Mutating a nanobody against a putative Klebsiella transcriptional regulator

The target is a putative transcriptional regulator from Klebsiella, possibly just one domain of it: MPGSDYFGATKTWEHLGEVQSEVVRFEVRFPSDKEQSSLLIDADAPVYDFVRLRLLNGEPVSLDLTVMPVGLVPGLNKSHLESSVFRYIQETLGLKLMGSYRVVRAMKPDELDKLHLHCDLTDPVLEVEQVIYLEDGTPLEYAHCHYRYDHGGIILVNNG

The starting nanobody, numbered sequentially rather than by an antibody scheme, is: EVQLVESGGGLVQTGGSLRLSCTASGSISSFVSMGWYRQVPGTQYELVAGILSNGDTRYEDSVKGRFTISRDNAKNTLYLQMNSLKPEDTGMYYCAGLLFTGSSYSWGQGTQVTVSS

This is the structural model for those sequences.
């Protein structure tokens, strides 16, 4: 049940304090080869490319690098990124999420992590590379979520 | 609904040039993505060149360096400048675009390009 471990950063972190999201980057571009295969889209299909910094009581806790097909999420804007992208998708667009695939890695911080998560070069970062699916199996989101080593973990539950 | 109409196709000799135009009934700036596609009868459509609202472009490898996509927001027109044309470039050329608020592409009716040996 990998997809059941996350409810979005706002809902996940709310019980620990005040959650804020800052938009580091929000643009539209053509997809990379990896994004094309992960999202099952052609080279001409534009994608949103956005990066959000998640703060808990003013402290950086995660940096979320997200790619979504523009055609699946029409009208996405900065105010949605600052509040809840999942609410826009589910409540305004009426899309239903079902399932995810995740790869979890320990890694060294990259330049965005150093700048926004305030990591030293020797601090570990937890990376979750993920694809989130719509109920019909269509890939909706391809993301790399970077968690500061002292704020993150992931629960993996085997059904069987 | 925004309509797209292509023009500028025709017969040209190998090595020649053509400029295709695609005029929109509404504001072309409402498109997040636009492109030129081509089809040889009995084959699949293929992307020739694409352009995003921010000006970023992408070209099919076989046309790189020969074709240039551009747009003029004031004239609501998308262009494809085709230089050094080859017989393999023969086909029906279509303009298409995705609106920022849309989930499917708008397509023109096509314009024929024929390159003779």
């Amino acid at each position: 049940m990998p997809g059941s471990d996350y409810f979005g950063a706002t809902k996940t972190w709310e019980h620990l304090g005040e959650v804020q999201s800052e938009v580091v980057r929000f643009e539209v571009r053509f997809p990379s080869d990896k994004e094309q295969s992960s999202l099952l889209i052609d080279a001409d299909a534009p994608v949103y490319d956005f990066v959000r910094l998640r703060l808990l009581n003013g402290e950086p806790v995660s940096l979320d690098l997200t790619v979504m097909p523009v055609g699946l999420v029409p009208g996405l804007n900065k105010s949605h990124l600052e509040s809840s992208v999942f609410r826009y998708i589910q409540e305004t667009l009426g899309l239903k999420l079902m399932g995810s695939y995740r790869v979890v890695r320990a890694m060294k911080p990259d330049e965005l992590d150093k700048l926004h998560l305030h990591c030293d070069l020797t601090d570990p970062v937890l990376e979750v590379e993920q694809v989130i699916y719509l109920e019909d199996g269509t890939p909706l989101e391809y993301a790399h979520c970077h968690y500061r080593y002292d704020h993150g973990g992931i629960i993996l539950v085997n059904n069987g | 609904e925004v309509q797209l109409v292509e023009s500028g196709g025709g017969l040209v000799q190998t090595g020649g040039s053509l400029r295709l135009s695609c005029t929109a009934s509404g504001s072309i700036s409402s498109f997040v993505s636009m492109g030129w596609y081509r089809q040889v009868p009995g084959t699949q459509y293929e992307l020739v060149a694409g352009i995003l609202s921010n000006g970023d472009t992408r070209y099919e490898d076989s046309v790189k360096g020969r074709f240039t996509i551009s747009r003029d927001n004031a004239k609501n027109t998308l262009y494809l400048q085709m230089n050094s044309l080859k017989p393999e470039d023969t086909g029906m050329y279509y303009c298409a675009g995705l609106l920022f608020t849309g989930s499917s592409y708008s397509w023109g009716q096509g314009t024929q390009v024929t390159v003779s040996s």

Every structure and binding outcome here is a computational prediction, not a measurement.

Step 1 is T57F, in the nanobody's CDR2, where Thr57 only grazes the target's Phe30. Once T57F is in the sequence, affinity is predicted to be lower, so the starting sequence remains the working design. The variant has no reliable binding pose to read contacts from. Pairing two aromatic rings can be favorable, but this position may lack the room or orientation for it.

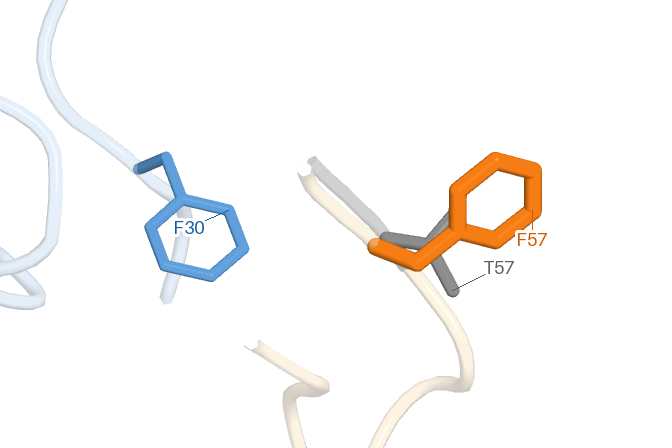
T57F beside target Phe30, with the old side chain in gray, the new one in orange and the target in blue. Each close-up shows one of several predicted models, with close polar atoms joined by dashes; only those that persist from model to model count as bonds in the text.

Step 2 is R58K, also in CDR2. Arg58 lies against target Phe30 and Ala43 and hydrogen bonds to the target backbone at Pro31 and Ala43. What R58K produces is tighter predicted binding, and it joins the working design. Lys58 keeps the packing and the positive charge but loses the hydrogen bonds, so the contacts alone don't explain the gain. Perhaps the smaller tip of lysine fits more easily against these target loops.

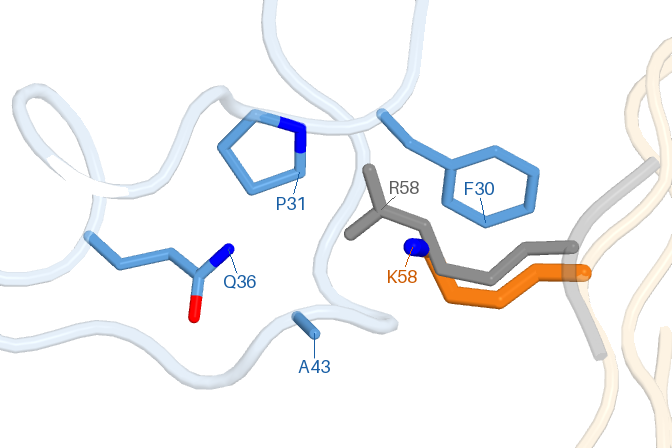
R58K with target Phe30, Pro31, Gln36 and Ala43.

Step 3 is I51N, which makes a hydrophobic CDR2 residue polar. Ile51 has only marginal contact with target Phe30. The prediction places I51N far below the working design, and it is dropped. No convincing complex emerges. Such a small contact hardly accounts for that, but this isoleucine usually points into a nanobody's fold, so asparagine may undermine the support for CDR2.

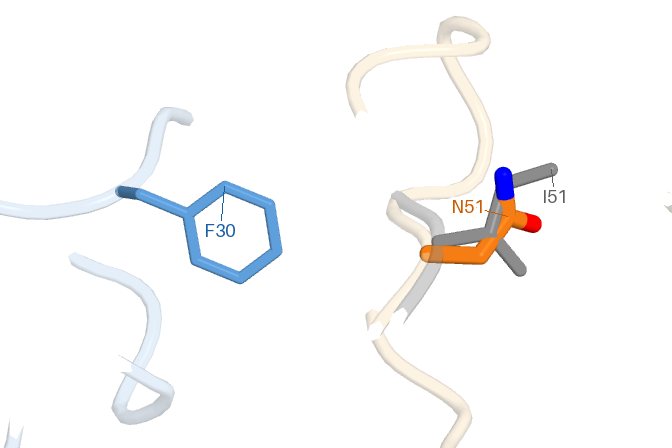
I51N near target Phe30.

Step 4 is L98H, in CDR3, where Leu98 rests against target Pro46. L98H on the target: a large predicted impairment, so leucine stays. The histidine variant cannot be placed with confidence. Proline's ring offers a nonpolar surface with no hydrogen bonding partner, which probably suits leucine much better than a polar imidazole.

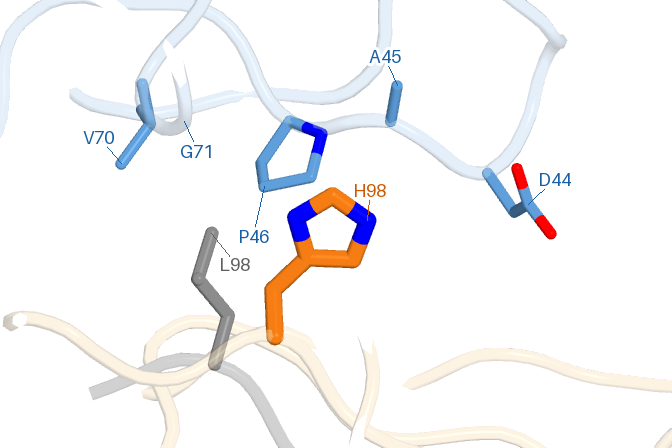
L98H with target Asp44, Ala45, Pro46, Val70 and Gly71.

Step 5 is G102E, at a CDR3 glycine that just brushes target Pro74. The resulting nanobody is modelled as a far looser binder than the working design, and Gly102 is retained. Where the glutamate would sit is uncertain. Glycine allows backbone angles that other residues disfavor, so the loop may depend on it, though the added bulk or negative charge could also be responsible.

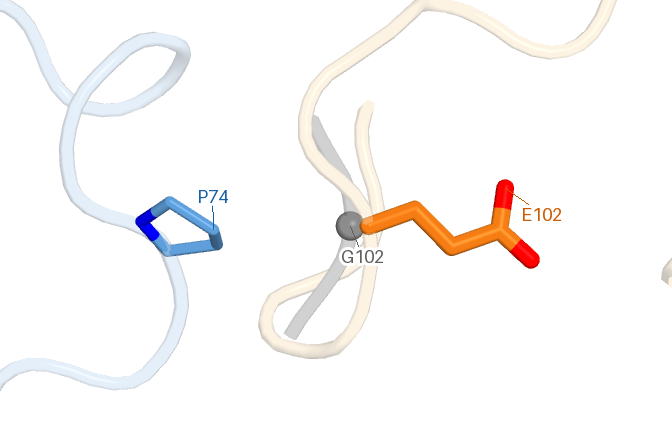
G102E overlaid on the earlier design's pose, near target Pro74.

Step 6 is L52Y. In the working design, Leu52 of CDR2 sits against target Arg29 and Phe30, where a strand runs into a loop. With L52Y in the sequence, affinity is expected to be much lower, and the mutation is discarded. The prediction gives no dependable pose. A plausible reading is that the long, rigid tyrosine ring cannot fit the space that leucine fills.

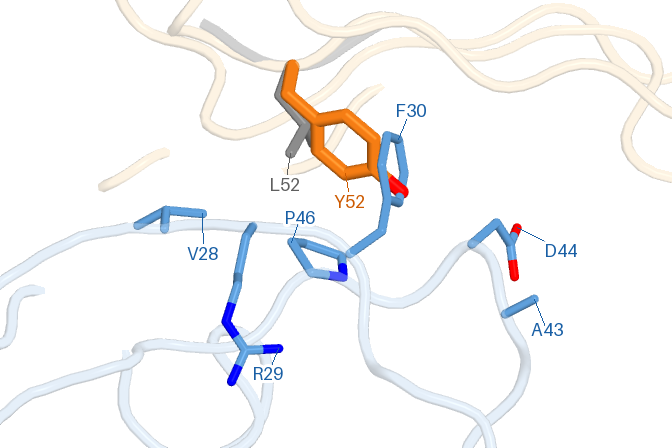
L52Y overlaid on the earlier pose, with target residues including Val28, Arg29 and Phe30.

Step 7 is V32I, which adds one carbon to a CDR1 side chain nestled against target Val28. V32I produces much weaker predicted binding, so the working design keeps Val32. There is no trustworthy complex to inspect. Both residues are hydrophobic and branch at the same point, so size is the likely issue, either against the target or within the nanobody's own loops.

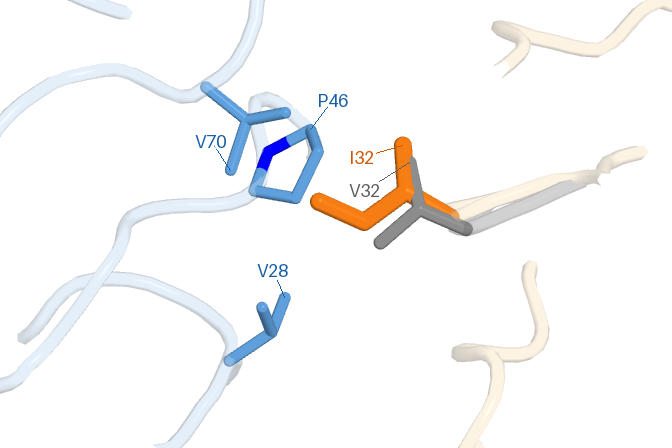
V32I overlaid on the earlier pose, with target Val28, Pro46 and Val70.

Step 8 is L52P, returning to the CDR2 leucine that contacts target Arg29 and Phe30. Modelling against the target puts L52P far below the working design, and it is set aside. Its binding mode is unresolved. Proline is nonpolar, but it has less reach than leucine, restricts the backbone and lacks an amide hydrogen, so it could both lose packing and distort CDR2.

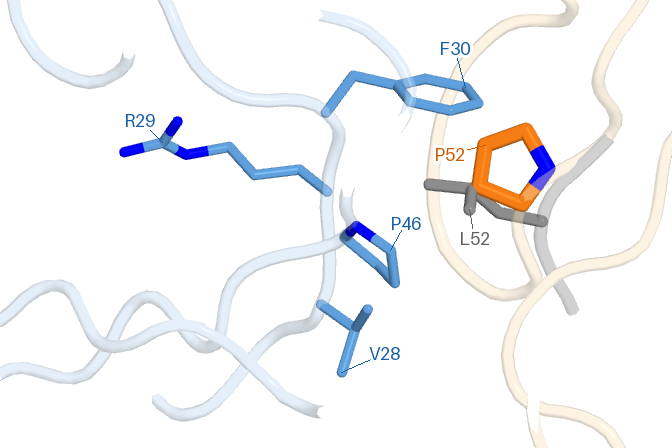
L52P overlaid on the earlier pose, with target Val28, Arg29, Phe30 and Pro46.

Step 9 is I51F, this time putting a larger hydrophobic residue in place of the isoleucine that skims target Phe30. The computed verdict on I51F: probable severe impairment, and Ile51 stays. Again no clear pose is found. Since both asparagine and phenylalanine fare badly, hydrophobicity alone seems insufficient, and the shape of isoleucine may be what holds CDR2 in position.

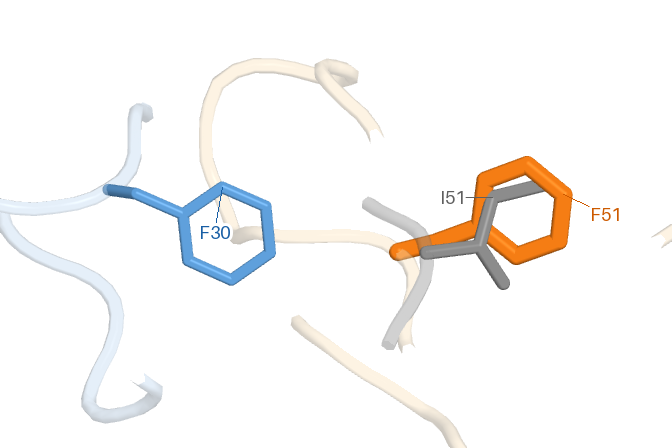
I51F overlaid on the earlier pose, near target Phe30.

Step 10 is L52R, which introduces a long, charged side chain where the binder's Leu52 meets target Arg29 and Phe30. The result is predicted to be a much looser binder than the working design and is not kept. Its contacts cannot be assigned reliably. Repulsion from target Arg29 may contribute, but uncharged tyrosine and proline also do poorly, so the simpler inference is that this patch prefers leucine's size and nonpolar shape.

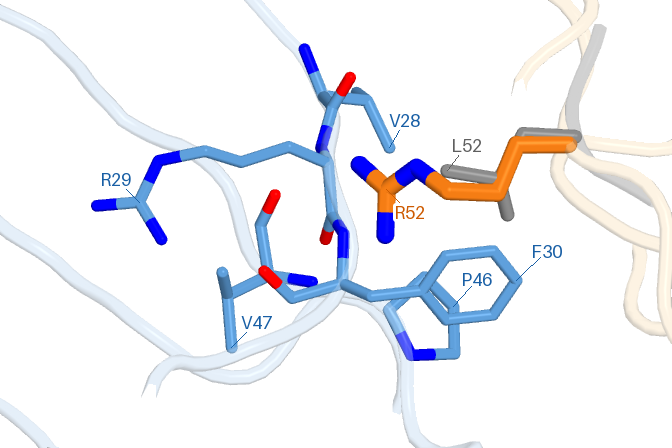
L52R overlaid on the earlier pose, with target residues including Val28, Arg29 and Phe30.

Step 11 is Y105R, in CDR3. Tyr105 hydrogen bonds to the backbone of target Asp44 in the starting complex, but in the working design it only lightly touches target Asp44, Ala45 and Pro46. Once Y105R is in place, predicted affinity is higher, and the working design becomes R58K/Y105R. Arg105 forms a salt bridge with the side chain of target Asp44 and a hydrogen bond to its backbone. Trading a glancing contact for this complementary charged interaction probably explains the gain.

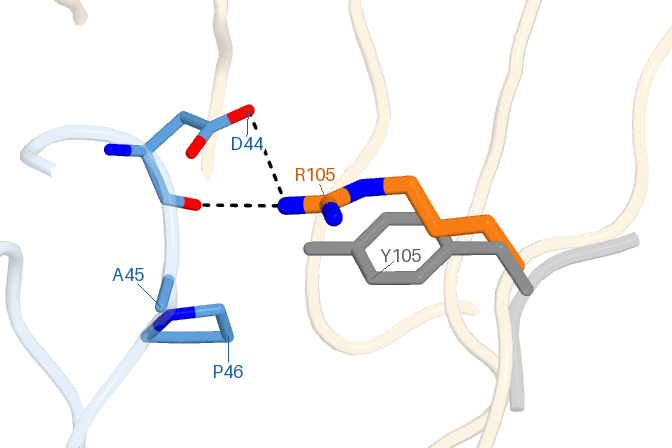
Y105R with target Asp44, Ala45 and Pro46.

Step 12 is L52Y again, now on the R58K/Y105R background, where the binder's Leu52 lies across target Val28 as well as Arg29 and Phe30. What L52Y produces here is far weaker modelled binding, so Leu52 remains. As before, no well-defined complex appears. The new salt bridge apparently cannot compensate for a poor fit in CDR2.

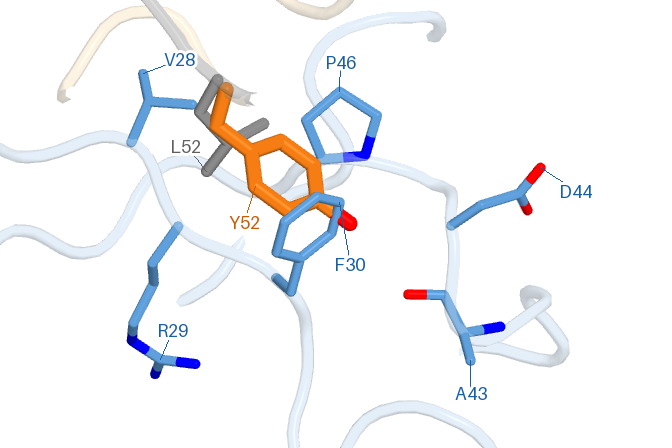
L52Y overlaid on the earlier pose, with target Val28, Arg29, Phe30, Ala43, Asp44 and Pro46.

Step 13 is R105K, which preserves the charge of the CDR3 arginine holding both the side chain and backbone of target Asp44. The calculation places R105K far below the working design, so arginine is kept. The lysine variant yields no credible pose. Positive charge alone seems not to be enough: arginine's longer reach and flat guanidinium group, with several hydrogen bond donors, probably allow a geometry that lysine cannot copy. The same swap is favorable at binder position 58, so whether it counts as conservative depends on the site.

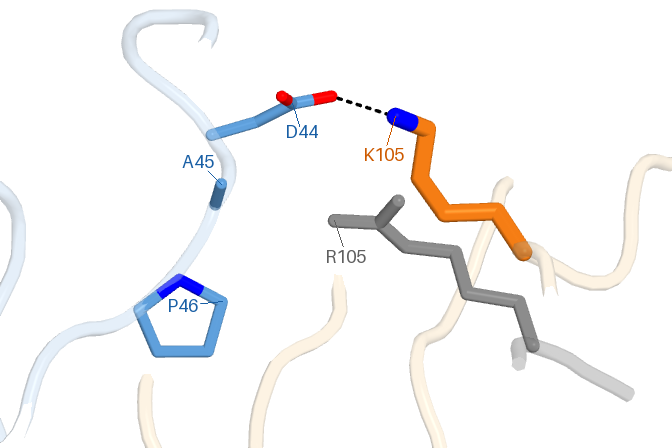
R105K with target Asp44, Ala45 and Pro46.

Step 14 is S33Y, in CDR1, where the small Ser33 scarcely reaches target Pro46. S33Y on the target: a predicted improvement, and it enters the working design. Tyr33 packs against both Phe30 and Pro46 of the target. Aromatic rings pair well with phenylalanine and proline, and this one likely fills space between two target loops that serine leaves open.

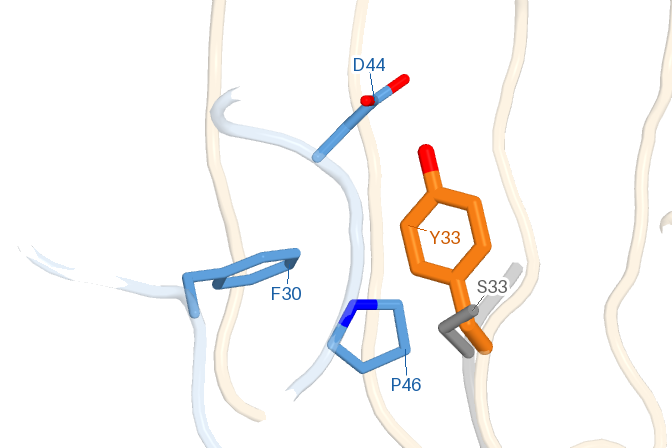
S33Y with target Phe30, Asp44 and Pro46.

Step 15 is L98A, which trims the CDR3 leucine lying against target Pro46 to a methyl group. The resulting nanobody is expected to bind far more loosely than the working design, so Leu98 stays. Its placement on the target is uncertain. Alanine is nonpolar but probably too short to maintain the contact. Together with L98H, this suggests that the position needs both hydrophobic character and sufficient reach.

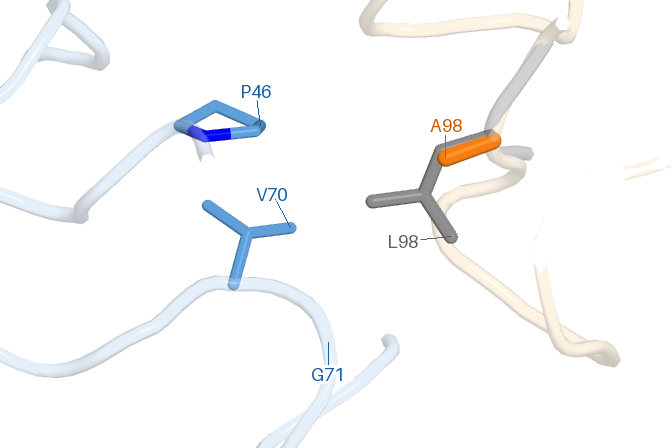
L98A overlaid on the earlier pose, with target Pro46, Val70 and Gly71.

The best design overall is S33Y/R58K/Y105R, which has a confidently modelled interface and is predicted to bind far better than the starting nanobody. Its sequence is: EVQLVESGGGLVQTGGSLRLSCTASGSISSFVYMGWYRQVPGTQYELVAGILSNGDTKYEDSVKGRFTISRDNAKNTLYLQMNSLKPEDTGMYYCAGLLFTGSSRSWGQGTQVTVSS

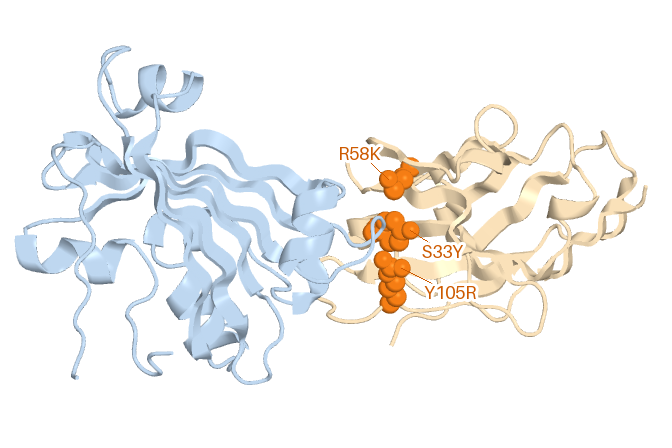
The whole final complex, with the target in pale blue, the binder in pale orange and the S33Y/R58K/Y105R side chains as orange spheres.

The predictions favor a binder that packs closely over the target's Val28, Arg29, Phe30 and Pro46 while giving its Asp44 polar partners. On the binder, that means a compact valine at 32, an aromatic tyrosine at 33, leucines at 52 and 98, and lysine in preference to arginine at 58, against target Phe30 and Ala43. At binder position 105 they favor arginine, which engages both the side chain and backbone of target Asp44. The binder's framework residues Tyr37 and Leu47 also lie against that aspartate, with Tyr37 adding a hydrogen bond. Binder Asn54 hydrogen bonds to the backbone of target Val28, and the backbone of binder Phe100 pairs with that of target Gly75. No step mutates Tyr37, Leu47, Asn54 or Phe100 of the binder, so their tolerance for change is unknown.

The predictions disfavor an aromatic, charged or proline residue at binder position 52, a polar or short one at 98, extra bulk at 32 and lysine at 105. They also argue for keeping the binder's Ile51, Thr57 and Gly102, which hardly touch the target but may shape the loops. A light contact is therefore not automatically a free position. The ones that reward mutation here, 33 and 105, are those where the new side chain can reach a chemically matching partner on the target.